A protein surface that mixes greasy side chains with charged groups and exposed loops poses a chemical problem: a binder has to cover the nonpolar parts without stripping water from polar groups it cannot pair with. The target here, a bacterial nucleotidyltransferase domain-containing protein, offers such a surface to a helical minibinder of 84 residues. All structures are predicted, and every verdict on binding comes from a computed assessment of those structures, not from measurement.

Target sequence: MKSSAELDMVAGLADFLRSDENVIFAILFGSTAKGLSRKGSDLDVAISFREPPEGLEILAYIRSLSERAGRDVHLTILNSASALLRHQVMKYGRPITIKDRREYIGFREKTITDYQEYKYISGMNVYD

Starting binder: SKEEVFQQFMKALKDISARAKKYEGYPSLAEYVKDLNQLLKFQVKLFQREIELNDDPEELKRQASSLQELAESVLKSIERKAAQ

A model of the two together, with the target as the first chain:
Amino acid sequence: MKSSAELDMVAGLADFLRSDENVIFAILFGSTAKGLSRKGSDLDVAISFREPPEGLEILAYIRSLSERAGRDVHLTILNSASALLRHQVMKYGRPITIKDRREYIGFREKTITDYQEYKYISGMNVYD
Amino acid sequence: SKEEVFQQFMKALKDISARAKKYEGYPSLAEYVKDLNQLLKFQVKLFQREIELNDDPEELKRQASSLQELAESVLKSIERKAAQ
């Protein structure tokens, strides 16, 4: 599934994100992370920011990511994502940049806790 | 139902796109409108994939609201610049 061009694209994107002090960590998810993507298909990137972009800054950031990736990029801002979306990104995604491992682990643990709480409230979960 | 949530989501994004269209004629904002429409296209693709992975309409509704709020934030920034 991973071509040489795709490996170069992911590496370049990771380098860009590593250089951005506002990025805490970034995760590649969706069909690309599952190995189902075709050449030139959209790229799903989830990012946790120190100060999440707002308004037009969001568009500027998407443009920057797309230019580096050489394809269209969809940005998911994890700072405000729902518990279910965060859970799916953390479970099925592949981290491509982790600049603060302690923050990443904390976010991962909080995501697990929030998702478990959601399940208990909605369904009176029986332990598996 | 998942179908009702999807239709409501599509209606909301179409509304945002329609409201953005009047700024296409502003030289300083036209590129932002183009970028917003690209964002909306990506949001539709993302949500279609989430519907395949999730059978809970209430959680899908929360996800749709989050995506709509992000797109609305972008549109409101365009509107503010148009007013300057």

The binder meets the target mainly through its second and third helices. Each candidate carries mutations in the binder and is compared with the incumbent, the best design so far.

What does F42->I, in helix 2, do to the starting design? It is predicted to impair binding. The binder's phenylalanine lies against target D42, V73 and H74, whereas the isoleucine candidate cannot be placed reliably on the target. A side chain that branches close to the backbone may suit this spot less well than a flat ring.

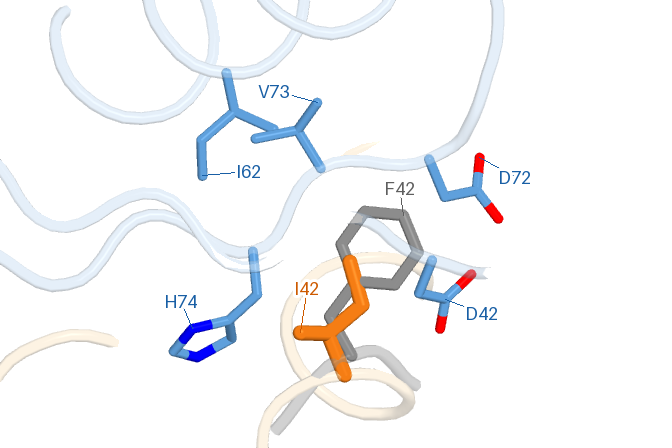
F42->I beside target D42, V73 and H74, with the old side chain gray, the new one orange and target residues blue. Each close-up shows one of several predicted models, with close polar atoms joined by dashes; some don't hold up in repeat predictions, and the text doesn't count them.

How does L36->M + L46->Y + R62->F fare? This candidate is less likely to bind, by the model, and its position on the target is uncertain. In the incumbent, binder L36 grazes target L59, L46 rests against target F29 and H74, and R62 has no lasting contact. L46 is the most engaged, but the combination cannot single it out.

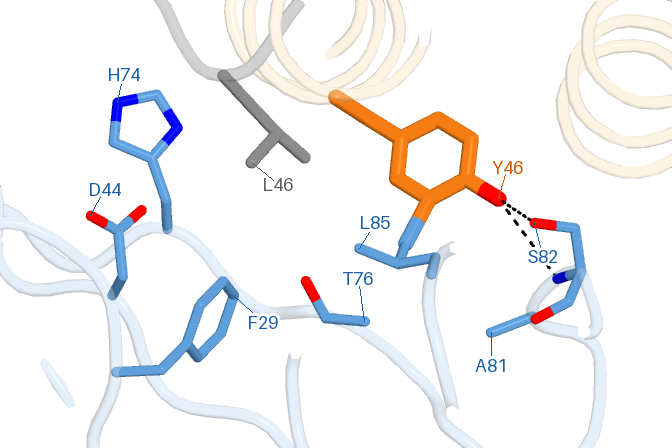
L46->Y with target F29, H74 and L85 nearby.

What about L46->Y alone? It is predicted to impair binding, again with no dependable placement. This helix 2 mutation is therefore harmful without the other two. Tyrosine is longer than leucine and ends in a hydroxyl, and the space beside target F29 and H74 may not accommodate both the bulk and the polarity.

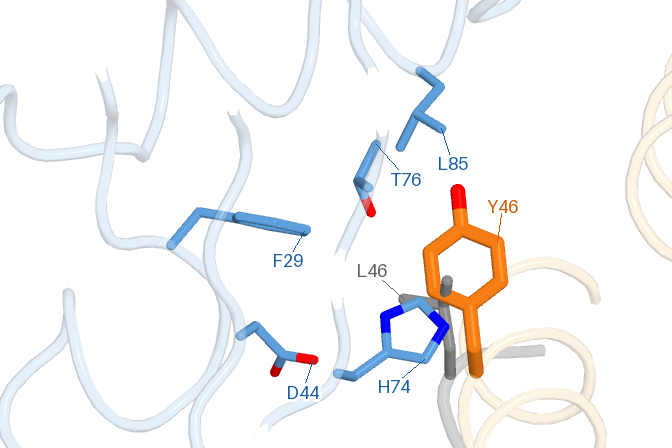
L46->Y among target F29, D44, H74, T76 and L85.

Where does L53->A + I78->V + K81->F leave the design? By the model, it is less likely to bind. Binder L53, at the end of helix 2, only brushes target Q88; in helix 3, I78 brushes target L56 and K81 lies against it. The candidate has no settled position, and these modest contacts do not reveal which mutation is responsible.

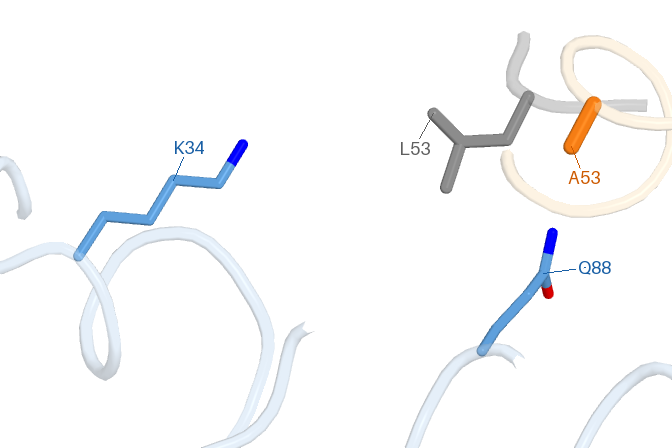
L53->A near target K34 and Q88.

What follows from F42->T + I78->T + K81->W? The trio is predicted to impair binding, and no trustworthy complex emerges. Small polar threonines replace the ring beside target V73 and H74 and the isoleucine near target L56, while a bulky tryptophan replaces a flexible lysine. Lost nonpolar surface or crowding could each contribute.

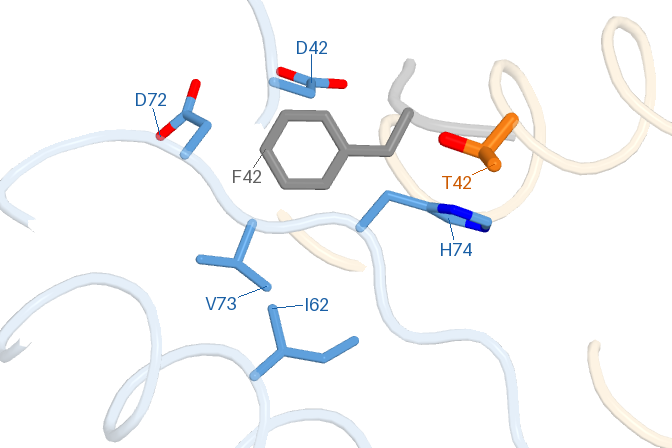
F42->T beside target D42, V73 and H74.

What happens with E59->Q, early in helix 3? The candidate is more likely to bind, by the model. The glutamate makes only glancing contact with target S82 and Y118, whereas the glutamine settles against Y118. A neutral amide of much the same size probably costs less to draw out of water beside an aromatic ring. This candidate becomes the incumbent.

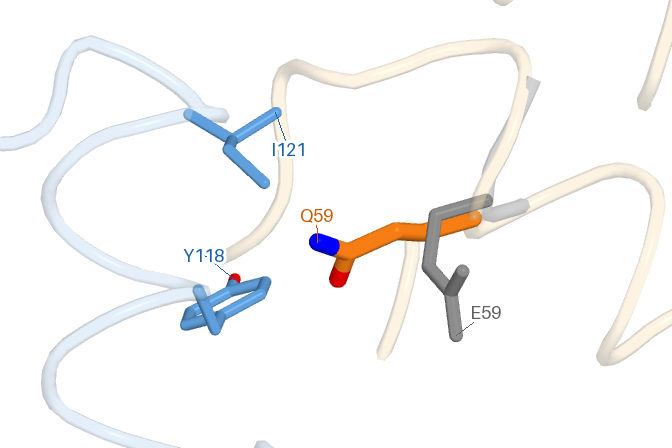
E59->Q near target Y118 and I121, with the old binder superimposed on the new pose.

How does the model judge Y32->H + S73->R + S77->Q? It predicts greatly impaired binding and cannot place the candidate with confidence. In the incumbent, binder Y32 covers target L56 and L59, S73 hydrogen-bonds to the backbone of target G55, and S77 sits against target G55 and L56. All three mutations fall on one patch, where a more polar ring or longer side chains might each disturb the fit.

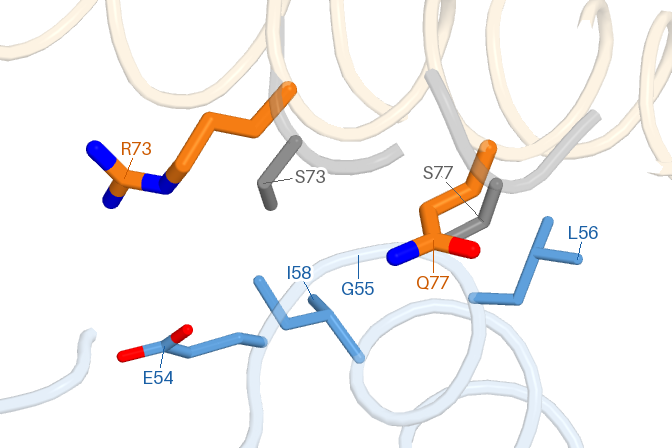
S77->Q and S73->R beside target E54, G55, L56 and I58.

And Y32->P + R49->H + E50->W, all in helix 2? This candidate is far less likely to bind, by the model, and lacks a reliable position. It gives up Y32's contact with target L56 and L59, R49's faint touch on target Q88, and E50's hydrogen bond to target S82 and contact with L84. Proline can also distort a helix, though its share of the loss is unknown.

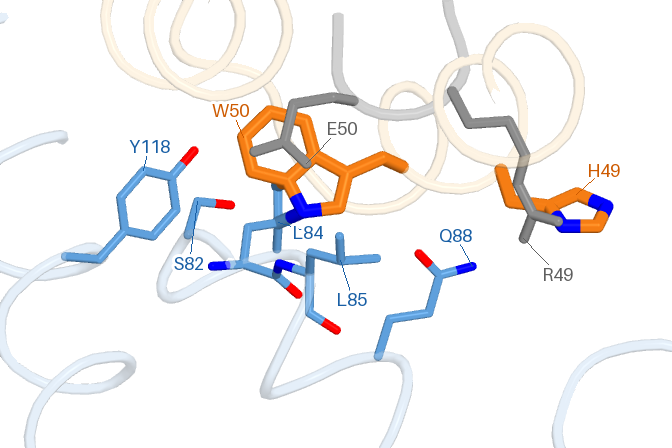
E50->W and R49->H near target S82, L84, L85 and Q88.

What is the effect of S77->D, late in helix 3? It is predicted to improve binding greatly. Aspartate keeps the serine's contacts with target G55 and L56 and adds a hydrogen bond to the backbone of L56. That residue lies at the start of a target helix, where backbone NH groups often lack partners, so the short carboxylate plausibly acts as a cap. The new incumbent carries D77.

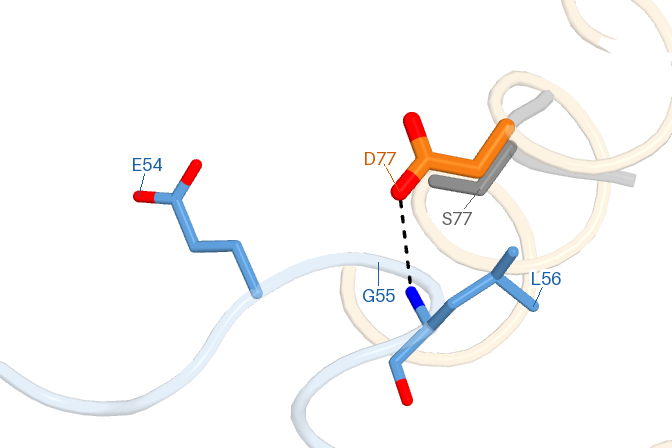
S77->D beside target E54, G55 and L56.

What does F42->S do to this incumbent? The candidate is about as likely to bind, by the model. Phenylalanine here touches target H74, and so does serine. The ring thus seems dispensable in this background, despite the earlier result with isoleucine. Branching may have been the trouble then, or the binder may now be better anchored elsewhere. The incumbent keeps F42.

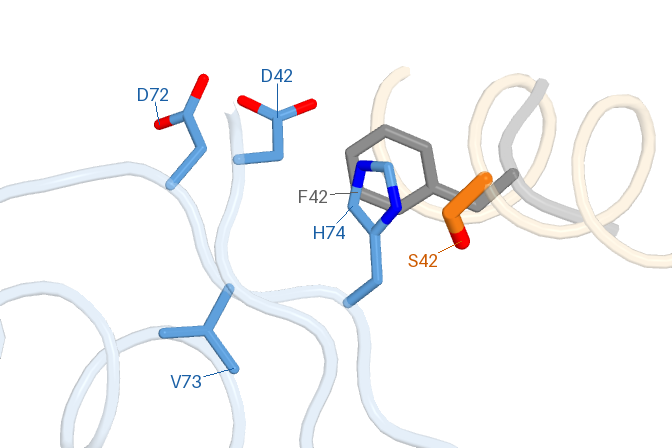
F42->S with target D42, D72, V73 and H74.

How does Y32->R compare? Binding is predicted to be severely impaired. The binder's tyrosine rests on target L56, and with arginine the complex is no longer well defined. A flexible, charged side chain is probably a poor substitute for an aromatic face over leucine. This fits the earlier candidates with histidine and proline here, although only arginine is tested alone.

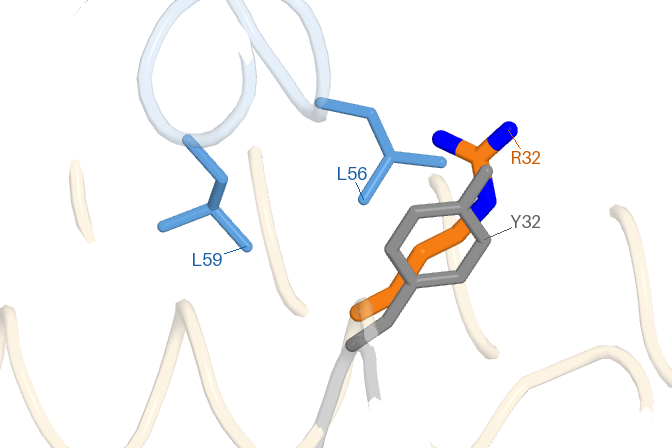
Y32->R near target L56 and L59, with the candidate superimposed on the earlier design's pose.

What comes of E31->G + E50->L + E52->D, in helix 2? Together they are predicted to improve binding. Glycine gives up E31's salt bridge with target R63, and position 52 makes no lasting contact before or after. L50 trades a hydrogen bond to target S82 for contact with target L84 and L85, and binder Q63 also comes to lie against L85. Leucine meeting leucines is the most plausible source of the gain, but it is not tested separately. All three mutations pass into the incumbent.

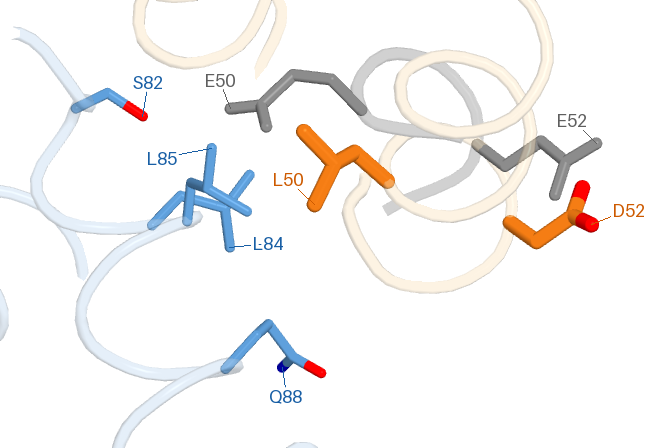
E50->L and E52->D near target S82, L84, L85 and Q88.

What does R62->M, in helix 3, change? Predicted binding stays about level. The arginine lies against target Y118 and the methionine has no persistent contact, but binder N54 picks up a hydrogen bond to Y118. The loss and gain may offset each other, or R62 may simply contribute little. The incumbent stands.

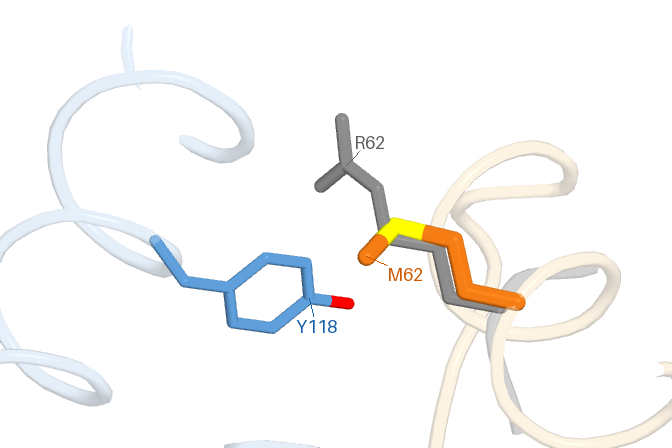
R62->M beside target Y118.

How does L50->Y + S66->H + D77->W perform? By the model, it is much less likely to bind, with no credible placement. Larger rings replace L50 against target L84 and L85, S66 with its hydrogen bond to the backbone of target S80, and D77 with its bond to the backbone of target L56. Losing D77 is a natural suspect given its earlier effect, but any of the three could crowd the interface.

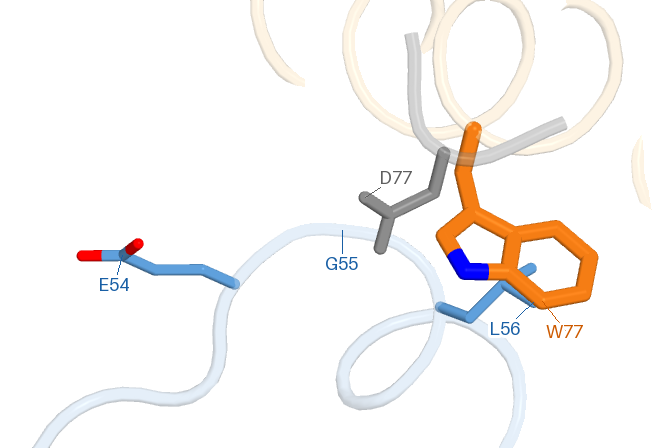
D77->W beside target E54, G55 and L56.

What happens when helix 3 takes L70->G? Predicted binding is essentially unchanged. Leucine contacts target I58 and I77, while glycine only skims I58. Removing a nonpolar contact and inserting a poor helix former would ordinarily be costly, and the contacts do not explain the tolerance. L70 stays in the incumbent.

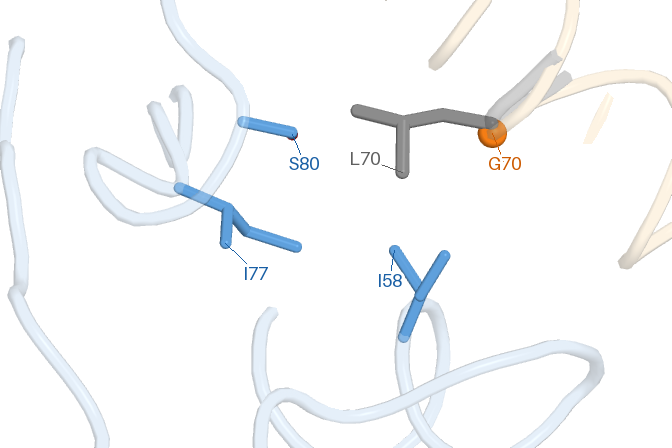
L70->G near target I58, I77 and S80.

What is the result of Q38->K + D56->L? The pair is more likely to bind, by the model. In helix 2, Q38's marginal contact with target D72 becomes a salt bridge from lysine. In the loop before helix 3, binder D56 hardly reaches target Y118, whereas leucine nestles against both Y115 and Y118. Binder Q59 also gains a hydrogen bond to the backbone of target A83. Charge pairing and nonpolar burial both make sense here, and their contributions cannot be separated. This candidate takes over as incumbent.

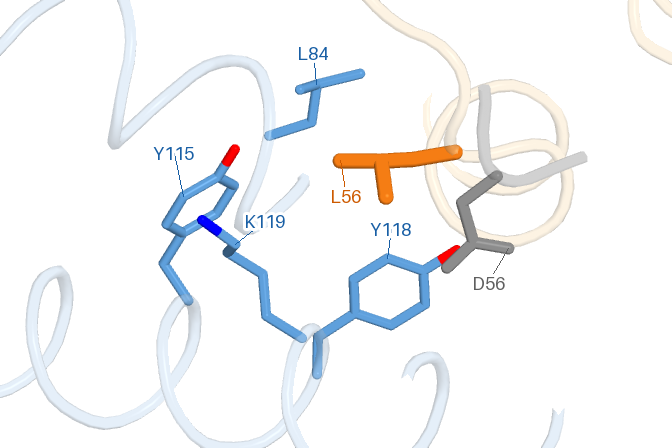
D56->L with target L84, Y115, Y118 and K119.

What does N54->S, in the same loop, do? It is predicted to impair binding sharply. Asparagine lies against target L84, and the serine candidate has no reliable position. That contact seems too modest to explain so large a loss. Asparagine can adopt backbone shapes that are awkward for most residues, so it may help set the turn between the helices. The incumbent keeps N54.

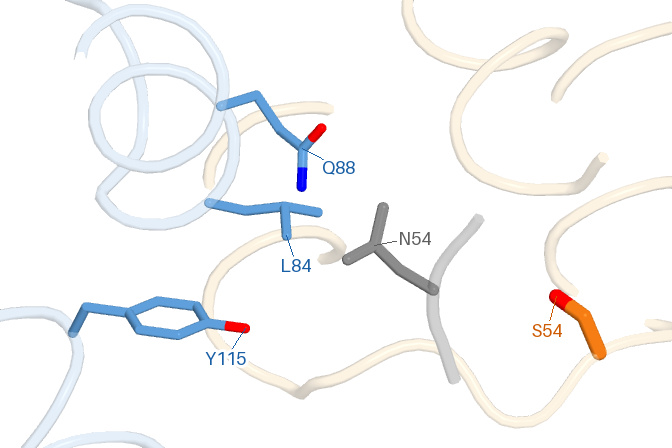
N54->S near target L84, Q88 and Y115, with the candidate superimposed on the earlier design's pose.

The best design overall carries E31->G + Q38->K + E50->L + E52->D + D56->L + E59->Q + S77->D. By the model, it is far more likely to bind than the starting design, and its interface is predicted with confidence.

Final binder: SKEEVFQQFMKALKDISARAKKYEGYPSLAGYVKDLNKLLKFQVKLFQRLIDLNDLPEQLKRQASSLQELAESVLKDIERKAAQ

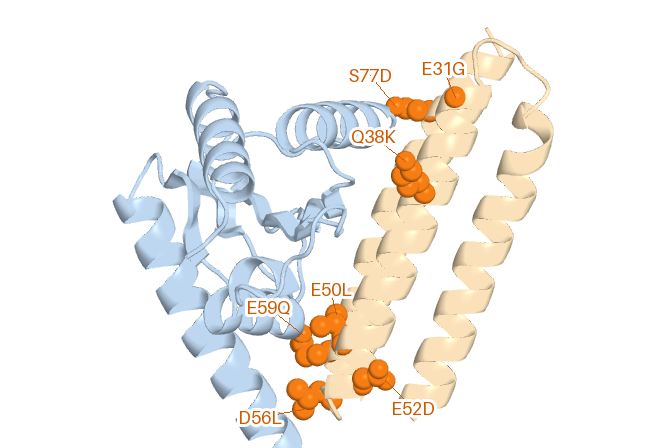
The whole final complex, with the target pale blue, the binder pale orange and side chains that differ from the start shown as orange spheres.

Around target G55, L56 and L59, the predictions favor an aromatic ring at binder position 32 and a short hydrogen-bond acceptor, aspartate, at 77. Binder L39 and V74 add nonpolar contact there, and S73 bonds to the target backbone, though none of these is tested alone.

Around target L84, L85, Y115 and Y118, they favor uncharged side chains over acids: glutamine at binder 59 and, on evidence from combined mutations, leucine at 50 and 56. They also favor keeping the binder's L46 and N54. The final model pairs charges as well, with binder D35, K38, K45 and R49 meeting target R63, D72, D42 and D44 respectively.

Binder positions 62 and 70 tolerate the single mutations tried, and 42 accepts serine in a later design. The predictions argue against arginine at binder 32, tyrosine at 46, serine at 54 and, in the starting background, isoleucine at 42. More tentatively, they discourage bulky replacements for the short polar residues at binder 66, 73 and 77 that reach the target's backbone.